# An antibody Fv against the Ribonuclease R S1 motif domain: notes on each replacement

The target is the S1 motif domain of Ribonuclease R from *Mycoplasma pneumoniae*.

Target sequence: GQTFHGFISAITSFGIFMRMDENNFDGLIKITSIPEDFFVFEKDRMVLRGKRTNKVFRIGDRLTAKLTEIDTVQKRAILTLV

Starting antibody, heavy and light variable domains: VH: QVQLVQSGAEVKKPGSSVKVSCKASGGDFGNYAYSWVRQAPGQGLEWMGWIYPATGFANYAQKFQGRVIITADESSNTAYMELNSLKSEDTAVYYCAKEGEFEDDDGGITFLFPLEIWGQGTMVTVSS VL: DIVLTQTPLSLPVSLGDQASISCRSSQSILTIDDVTGLHWYLQKPGQSPKLLIYKTSDRFSGVPDRFSGSGSGTDFTLKISRVEAEDLGVYFCSQLSDDLIWTFGAGTKLELK

Every structure and binding effect below is computed, not measured, and any of them could be wrong. Residues are numbered sequentially along each chain as shown.

## CDR-H2 and its light-chain neighbours

The first variant carries heavy Tyr52→Phe/Thr55→Val, both in CDR-H2. In the starting design, heavy Tyr52 packs against target Thr12 and Phe14, and its side chain hydrogen-bonds to the backbone of target Ser13. Heavy Thr55 rests on target Phe17.

If this pair is tested, it should come out ahead of the baseline, by the model's prediction. Heavy Phe52 gives up the hydrogen bond but now reaches target Phe17 as well as Thr12 and Phe14. Heavy Val55 keeps Phe17 and adds target Asp26. The pose also shifts, and heavy Asp106 and light Asp33 both form salt bridges with target Lys51. A likely reason is that two less polar side chains suit the target's Phe14 and Phe17, though the new salt bridges may matter as much. Both replacements are carried forward.

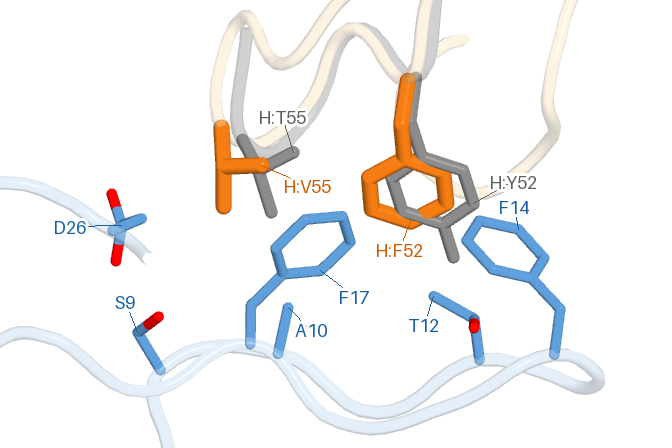
Close-up of heavy Tyr52→Phe/Thr55→Val near target Ser9, Ala10, Thr12, Phe14, Phe17 and Asp26, with the old side chains gray, the new ones orange and the target's residues blue. These views use one predicted model apiece and draw its polar contacts as dashes; the discussion ignores those that don't recur across predictions.

The next variant joins heavy Phe52→Met to light Asp33→Tyr. In the baseline, heavy Phe52 packs on target Thr12, Phe14 and Phe17, while light Asp33, in CDR-L1, holds target Lys51 through a salt bridge.

Predicted annotation for the pair: affinity-reducing. Heavy Met52 keeps target Thr12 and Phe17 but loses Phe14. Light Tyr33 packs along target Asp37, Phe38 and Phe39, and its side chain hydrogen-bonds to the backbone of Asp37 and Phe39. Those new contacts apparently do not repay what is lost, perhaps because the charge pairing with Lys51 is gone. The two effects cannot be separated here, and the baseline stays.

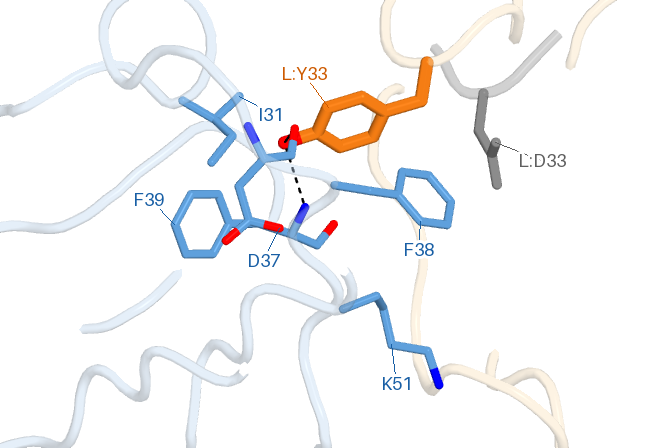
Close-up of light Asp33→Tyr near target Ile31, Asp37, Phe38, Phe39 and Lys51.

Two light-chain leucines change together in light Leu30→Thr/Leu100→Arg. Light Leu30, in CDR-L1, only grazes target Thr32. Light Leu100, in CDR-L3, packs on target Phe14 and the side chain of Lys30.

The predicted grip of this variant on the target loosens a great deal. Light Thr30 has no lasting contact, and light Arg100 keeps target Phe14 but not Lys30. The pose shifts too, and heavy Phe52 and Val55 lose some of their packing. Arginine is probably a poor stand-in for leucine here, being charged where the neighbour is aromatic and sitting close to a lysine of like charge. The baseline is unchanged.

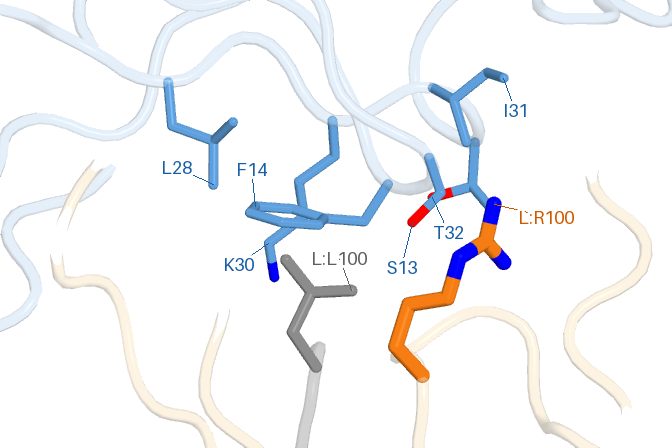
Close-up of light Leu100→Arg near target Ser13, Phe14, Leu28, Lys30, Ile31 and Thr32.

Light Asp33→Tyr returns, this time with heavy Phe57→Leu in CDR-H2. Heavy Phe57 packs on target Phe17, Leu28 and Arg76; light Asp33 again starts from its salt bridge with target Lys51.

The model estimates that this combination diminishes binding. Heavy Leu57 holds target Phe17 and gains Asp26, but leaves Leu28 and Arg76. Light Tyr33 packs on target Phe38, and its side chain hydrogen-bonds to the backbone of Phe39. The pose moves, and heavy Phe52 loses both Phe14 and Phe17. The smaller, non-aromatic leucine may simply cover less of this surface. Neither replacement is kept.

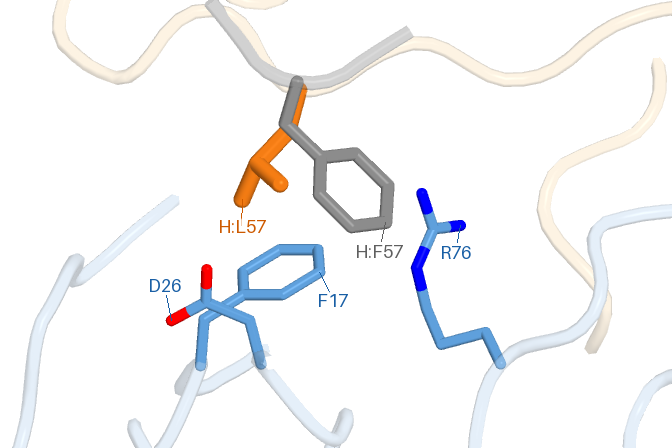
Close-up of heavy Phe57→Leu near target Phe17, Asp26 and Arg76, with the old binder laid onto the new pose.

## CDR-H3 and CDR-L1 along the Phe38–Glu42 stretch

Attention moves to CDR-H3 with heavy Gly108→Thr/Phe111→Tyr. Heavy Gly108 lightly brushes target Val40 and Phe41. Heavy Phe111 packs on target Phe14, Ile31 and Thr32.

According to the prediction, this variant binds the target about as well as the baseline. Heavy Thr108 now packs on target Val40, and heavy Tyr111 keeps all its predecessor's contacts while adding Ser13. The contacts alone do not explain why these additions bring no gain. The baseline stays as it was.

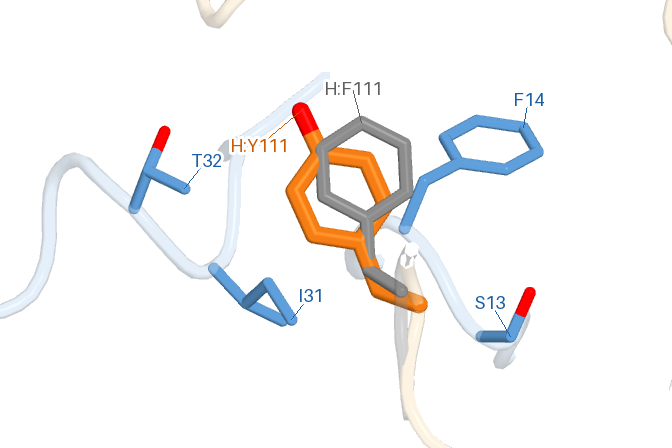
Close-up of heavy Phe111→Tyr near target Ser13, Phe14, Ile31 and Thr32.

The following variant is heavy Val55→Arg/Asp106→Trp. Heavy Val55 packs on target Phe17 and Asp26; heavy Asp106, in CDR-H3, forms a salt bridge with target Lys51.

If tested, this variant should come out far behind the baseline, according to the model. Heavy Arg55 does gain a salt bridge with target Asp26 and still packs on Phe17, but it also lies near Arg19, a residue of like charge. Heavy Trp106 packs on target Val40 and Lys51 without the former salt bridge. Elsewhere, heavy Ile109 and Phe111 lose packing as the pose shifts. Repulsion from Arg19 and the lost charge pair are both plausible causes, and the pairing leaves them tangled. Both replacements are dropped.

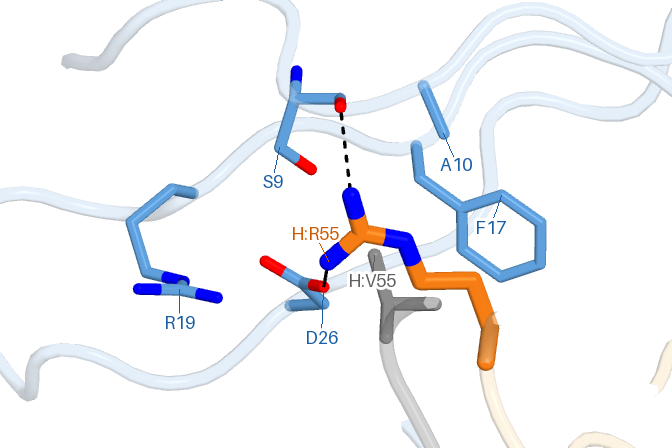
Close-up of heavy Val55→Arg near target Ser9, Ala10, Phe17, Arg19 and Asp26.

A single replacement follows in CDR-L1: light Ile32→Tyr. In the baseline, light Ile32 makes only slight contact with target Thr32 and Phe38.

Predicted annotation for light Ile32→Tyr: affinity-enhancing. Light Tyr32 packs on target Ile31, Thr32 and Phe38, and its side chain hydrogen-bonds to the backbone of target Phe39. The larger aromatic ring, with a polar group to spend on that hydrogen bond, probably accounts for the gain. With nothing else changed, the credit belongs to this position. Light Tyr32 joins the baseline.

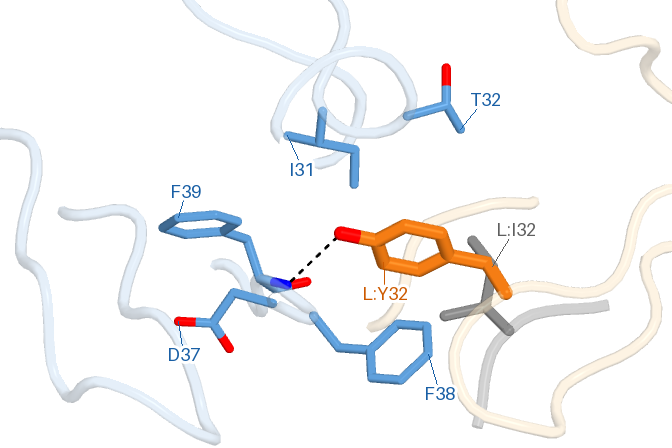
Close-up of light Ile32→Tyr near target Ile31, Thr32, Asp37, Phe38 and Phe39.

Position 108 comes up again in heavy Gly108→Ile/Leu112→Ala. Heavy Gly108 still just brushes target Val40 and Phe41, and heavy Leu112 has no lasting contact with the target.

The predicted grip of this variant on the target tightens. Heavy Ile108 packs on target Val40 and Glu42, while heavy Ala112 remains out of contact. A greasy side chain beside Val40 likely helps, but an indirect effect of heavy Ala112 cannot be excluded. Both replacements enter the baseline.

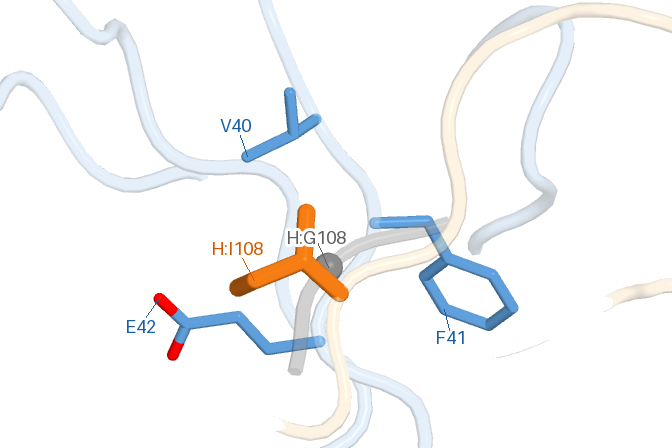
Close-up of heavy Gly108→Ile near target Val40, Phe41 and Glu42.

Light Tyr32→Arg tests the CDR-L1 position alone. Light Tyr32 starts from its packing on target Ile31, Thr32 and Phe38 and its side chain's hydrogen bond to the backbone of Phe39.

The model estimates that light Tyr32→Arg diminishes binding. Light Arg32 packs only on target Thr32, and nearby light Leu30, Asp33 and Asp98 each lose a contact. The loss of the aromatic side chain is a reasonable explanation. Light Tyr32 stays.

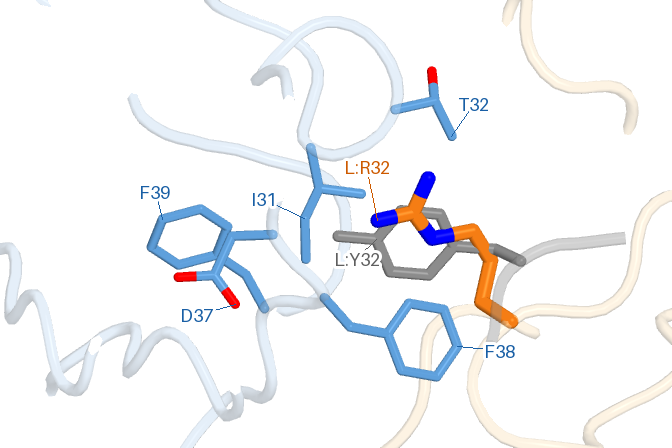
Close-up of light Tyr32→Arg near target Ile31, Thr32, Asp37, Phe38 and Phe39.

## The aromatic patch around Phe14 and Phe17

Back in CDR-H2, the variant is heavy Val55→His/Phe57→Tyr. Heavy Val55 packs on target Phe17 and Asp26, and heavy Phe57 on Phe17, Leu28 and Arg76.

According to the prediction, this variant binds the target much worse than the baseline. Yet heavy His55 packs on target Ala10 and Phe17 and hydrogen-bonds to Asp26, while heavy Tyr57 keeps its predecessor's contacts and adds Phe14. The one loss seen elsewhere is heavy Glu101's packing on target Phe41. These contacts do not account for so large a drop. The baseline holds.

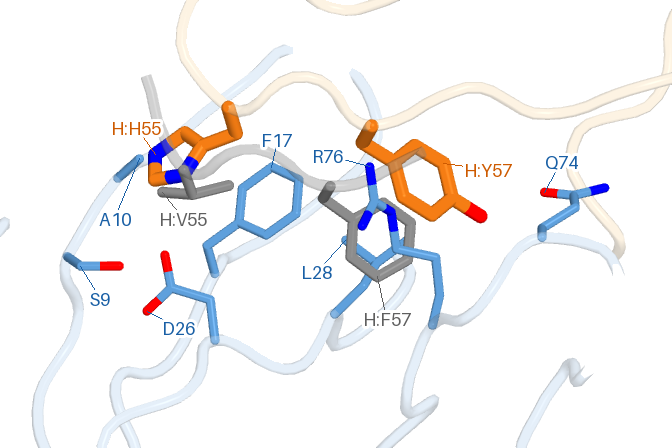
Close-up of heavy Val55→His/Phe57→Tyr near target Ser9, Ala10, Phe17, Asp26, Leu28, Gln74 and Arg76.

Next come heavy Phe113→Thr and light Asp98→Glu. Heavy Phe113, in CDR-H3, packs on target Phe14. Light Asp98, in CDR-L3, hydrogen-bonds to target Lys30 through its backbone and also to target Thr32.

If tested, the pair should come out roughly level with the baseline, the model predicts. Heavy Thr113 merely skims target Ser13, and light Glu98 packs on Thr32 without the earlier hydrogen bonds. Why such losses cost so little is not clear from the contacts. Neither replacement is adopted.

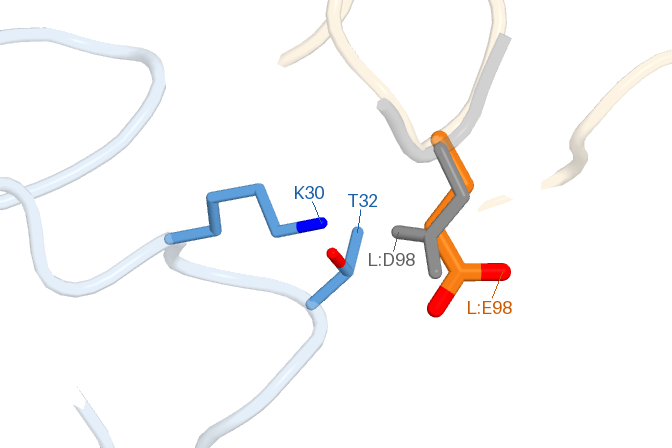
Close-up of light Asp98→Glu near target Lys30 and Thr32.

Heavy Phe111→His/Phe113→Val changes two CDR-H3 aromatics at once. Heavy Phe111 packs on target Phe14 and Ile31, and heavy Phe113 on Phe14.

Predicted annotation for this variant: strongly affinity-reducing. Heavy His111 is left with a faint touch on target Phe41, and heavy Val113 has no lasting contact. Losing both hydrophobic contacts with Phe14 likely hurts, though the pair does not show which loss weighs more. The baseline remains.

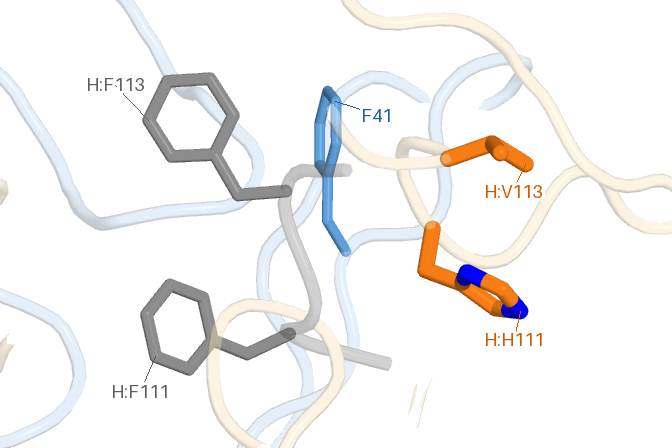
Close-up of heavy Phe111→His/Phe113→Val near target Phe41, with the old binder laid onto the new pose.

Heavy Phe57→Thr/Phe113→Tyr also removes two phenylalanines. Heavy Phe57 begins on target Phe17, Leu28 and Arg76, and heavy Phe113 on Phe14.

The predicted grip on the target loosens greatly. Heavy Thr57 still packs on target Phe17 and hydrogen-bonds to Arg76, but no longer covers Leu28. Heavy Tyr113 makes no steady contact, and heavy Phe52 also slips off Phe17. The small, polar threonine probably cannot replace the phenylalanine's hydrophobic surface. Both phenylalanines stay.

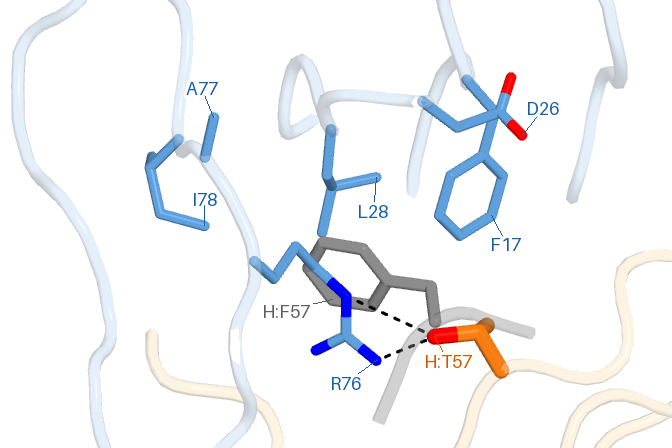
Close-up of heavy Phe57→Thr near target Phe17, Asp26, Leu28, Arg76, Ala77 and Ile78.

## The edges at Lys30 and Lys43

Light Leu100→Asp stands alone in CDR-L3. Light Leu100 packs on target Phe14 and Lys30.

The model estimates that light Leu100→Asp strongly diminishes binding. Light Asp100 barely meets target Phe14 and forms no salt bridge with Lys30, despite its opposite charge. Heavy Phe111 and Phe113 lose Phe14 as well. A small, charged side chain is probably unsuited to a spot where leucine offers hydrophobic cover. Light Leu100 is retained.

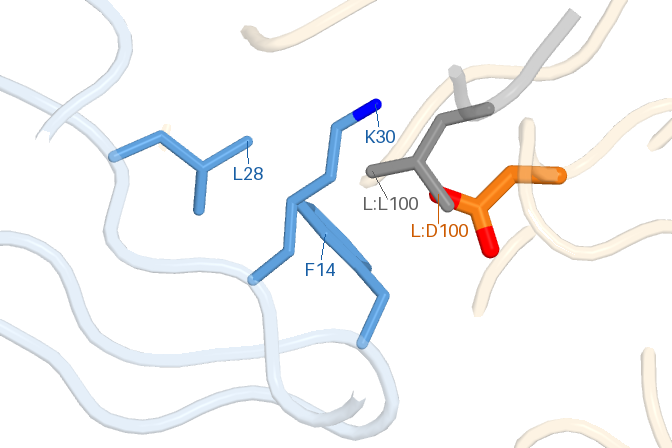
Close-up of light Leu100→Asp near target Phe14, Leu28 and Lys30.

Another variant combines heavy Glu101→Ile with light Tyr32→Met. Heavy Glu101, in CDR-H3, packs on target Phe41 and forms a salt bridge with Lys43. Light Tyr32 covers target Ile31, Thr32 and Phe38, with its side chain hydrogen-bonded to the backbone of Phe39.

According to the prediction, this variant binds the target far worse than the baseline. Heavy Ile101 only skims target Phe41 and Lys43, and light Met32 finds no steady contact. An uncharged isoleucine cannot pair with Lys43, which probably contributes, but the loss of light Tyr32 is mixed in. Neither replacement is kept.

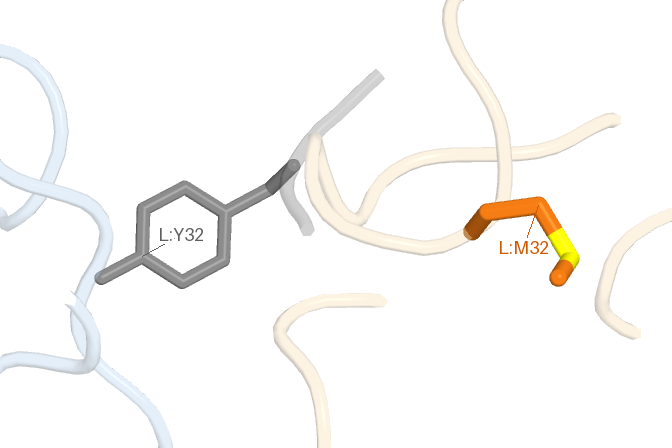
Close-up of light Tyr32→Met, with the old binder laid onto the new pose and no target residue close enough to be drawn.

## What this target wants from a binder

The best design overall carries heavy Tyr52→Phe/Thr55→Val/Gly108→Ile/Leu112→Ala and light Ile32→Tyr. It is predicted to bind far better than the starting antibody.

Final antibody, heavy and light variable domains: VH: QVQLVQSGAEVKKPGSSVKVSCKASGGDFGNYAYSWVRQAPGQGLEWMGWIFPAVGFANYAQKFQGRVIITADESSNTAYMELNSLKSEDTAVYYCAKEGEFEDDDGIITFAFPLEIWGQGTMVTVSS VL: DIVLTQTPLSLPVSLGDQASISCRSSQSILTYDDVTGLHWYLQKPGQSPKLLIYKTSDRFSGVPDRFSGSGSGTDFTLKISRVEAEDLGVYFCSQLSDDLIWTFGAGTKLELK

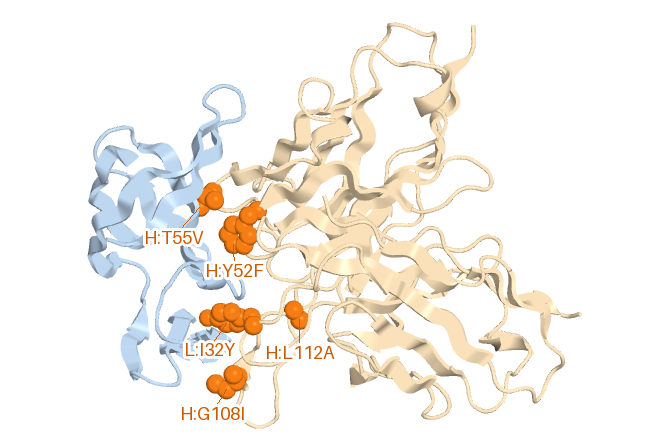
The whole final complex, with the target pale blue, the binder pale orange and the side chains that differ from the start shown as orange spheres.

The predictions favor a hydrophobic CDR-H2 against target Phe14 and Phe17: phenylalanine at heavy 52 and 57, valine at heavy 55. Every other side chain tried at these positions falls behind, though always alongside a second replacement. New polar contacts there, even a salt bridge with target Asp26, do not rescue the variants that have them.

The clearest single-position lessons lie in the light chain. Position 32 favors tyrosine over isoleucine and arginine, and position 100 favors leucine over aspartate. Arginine at 100 also does poorly, but in a pair.

In CDR-H3, isoleucine at heavy 108 looks useful beside target Val40, with some doubt because heavy 112 changed too. Heavy 111 seems to need an aromatic ring: tyrosine is tolerated in a pair, while histidine appears in a much weaker one. Heavy 113 is less certain, since its loss of contact is costly in some pairs and not in another.

Acidic residues suit the target's lysines. The predictions favor keeping heavy Glu101 for Lys43 and light Asp33 for Lys51, although both were replaced only in pairs. What to avoid, on this evidence, is charge at light 100, and polar or smaller side chains at heavy 57.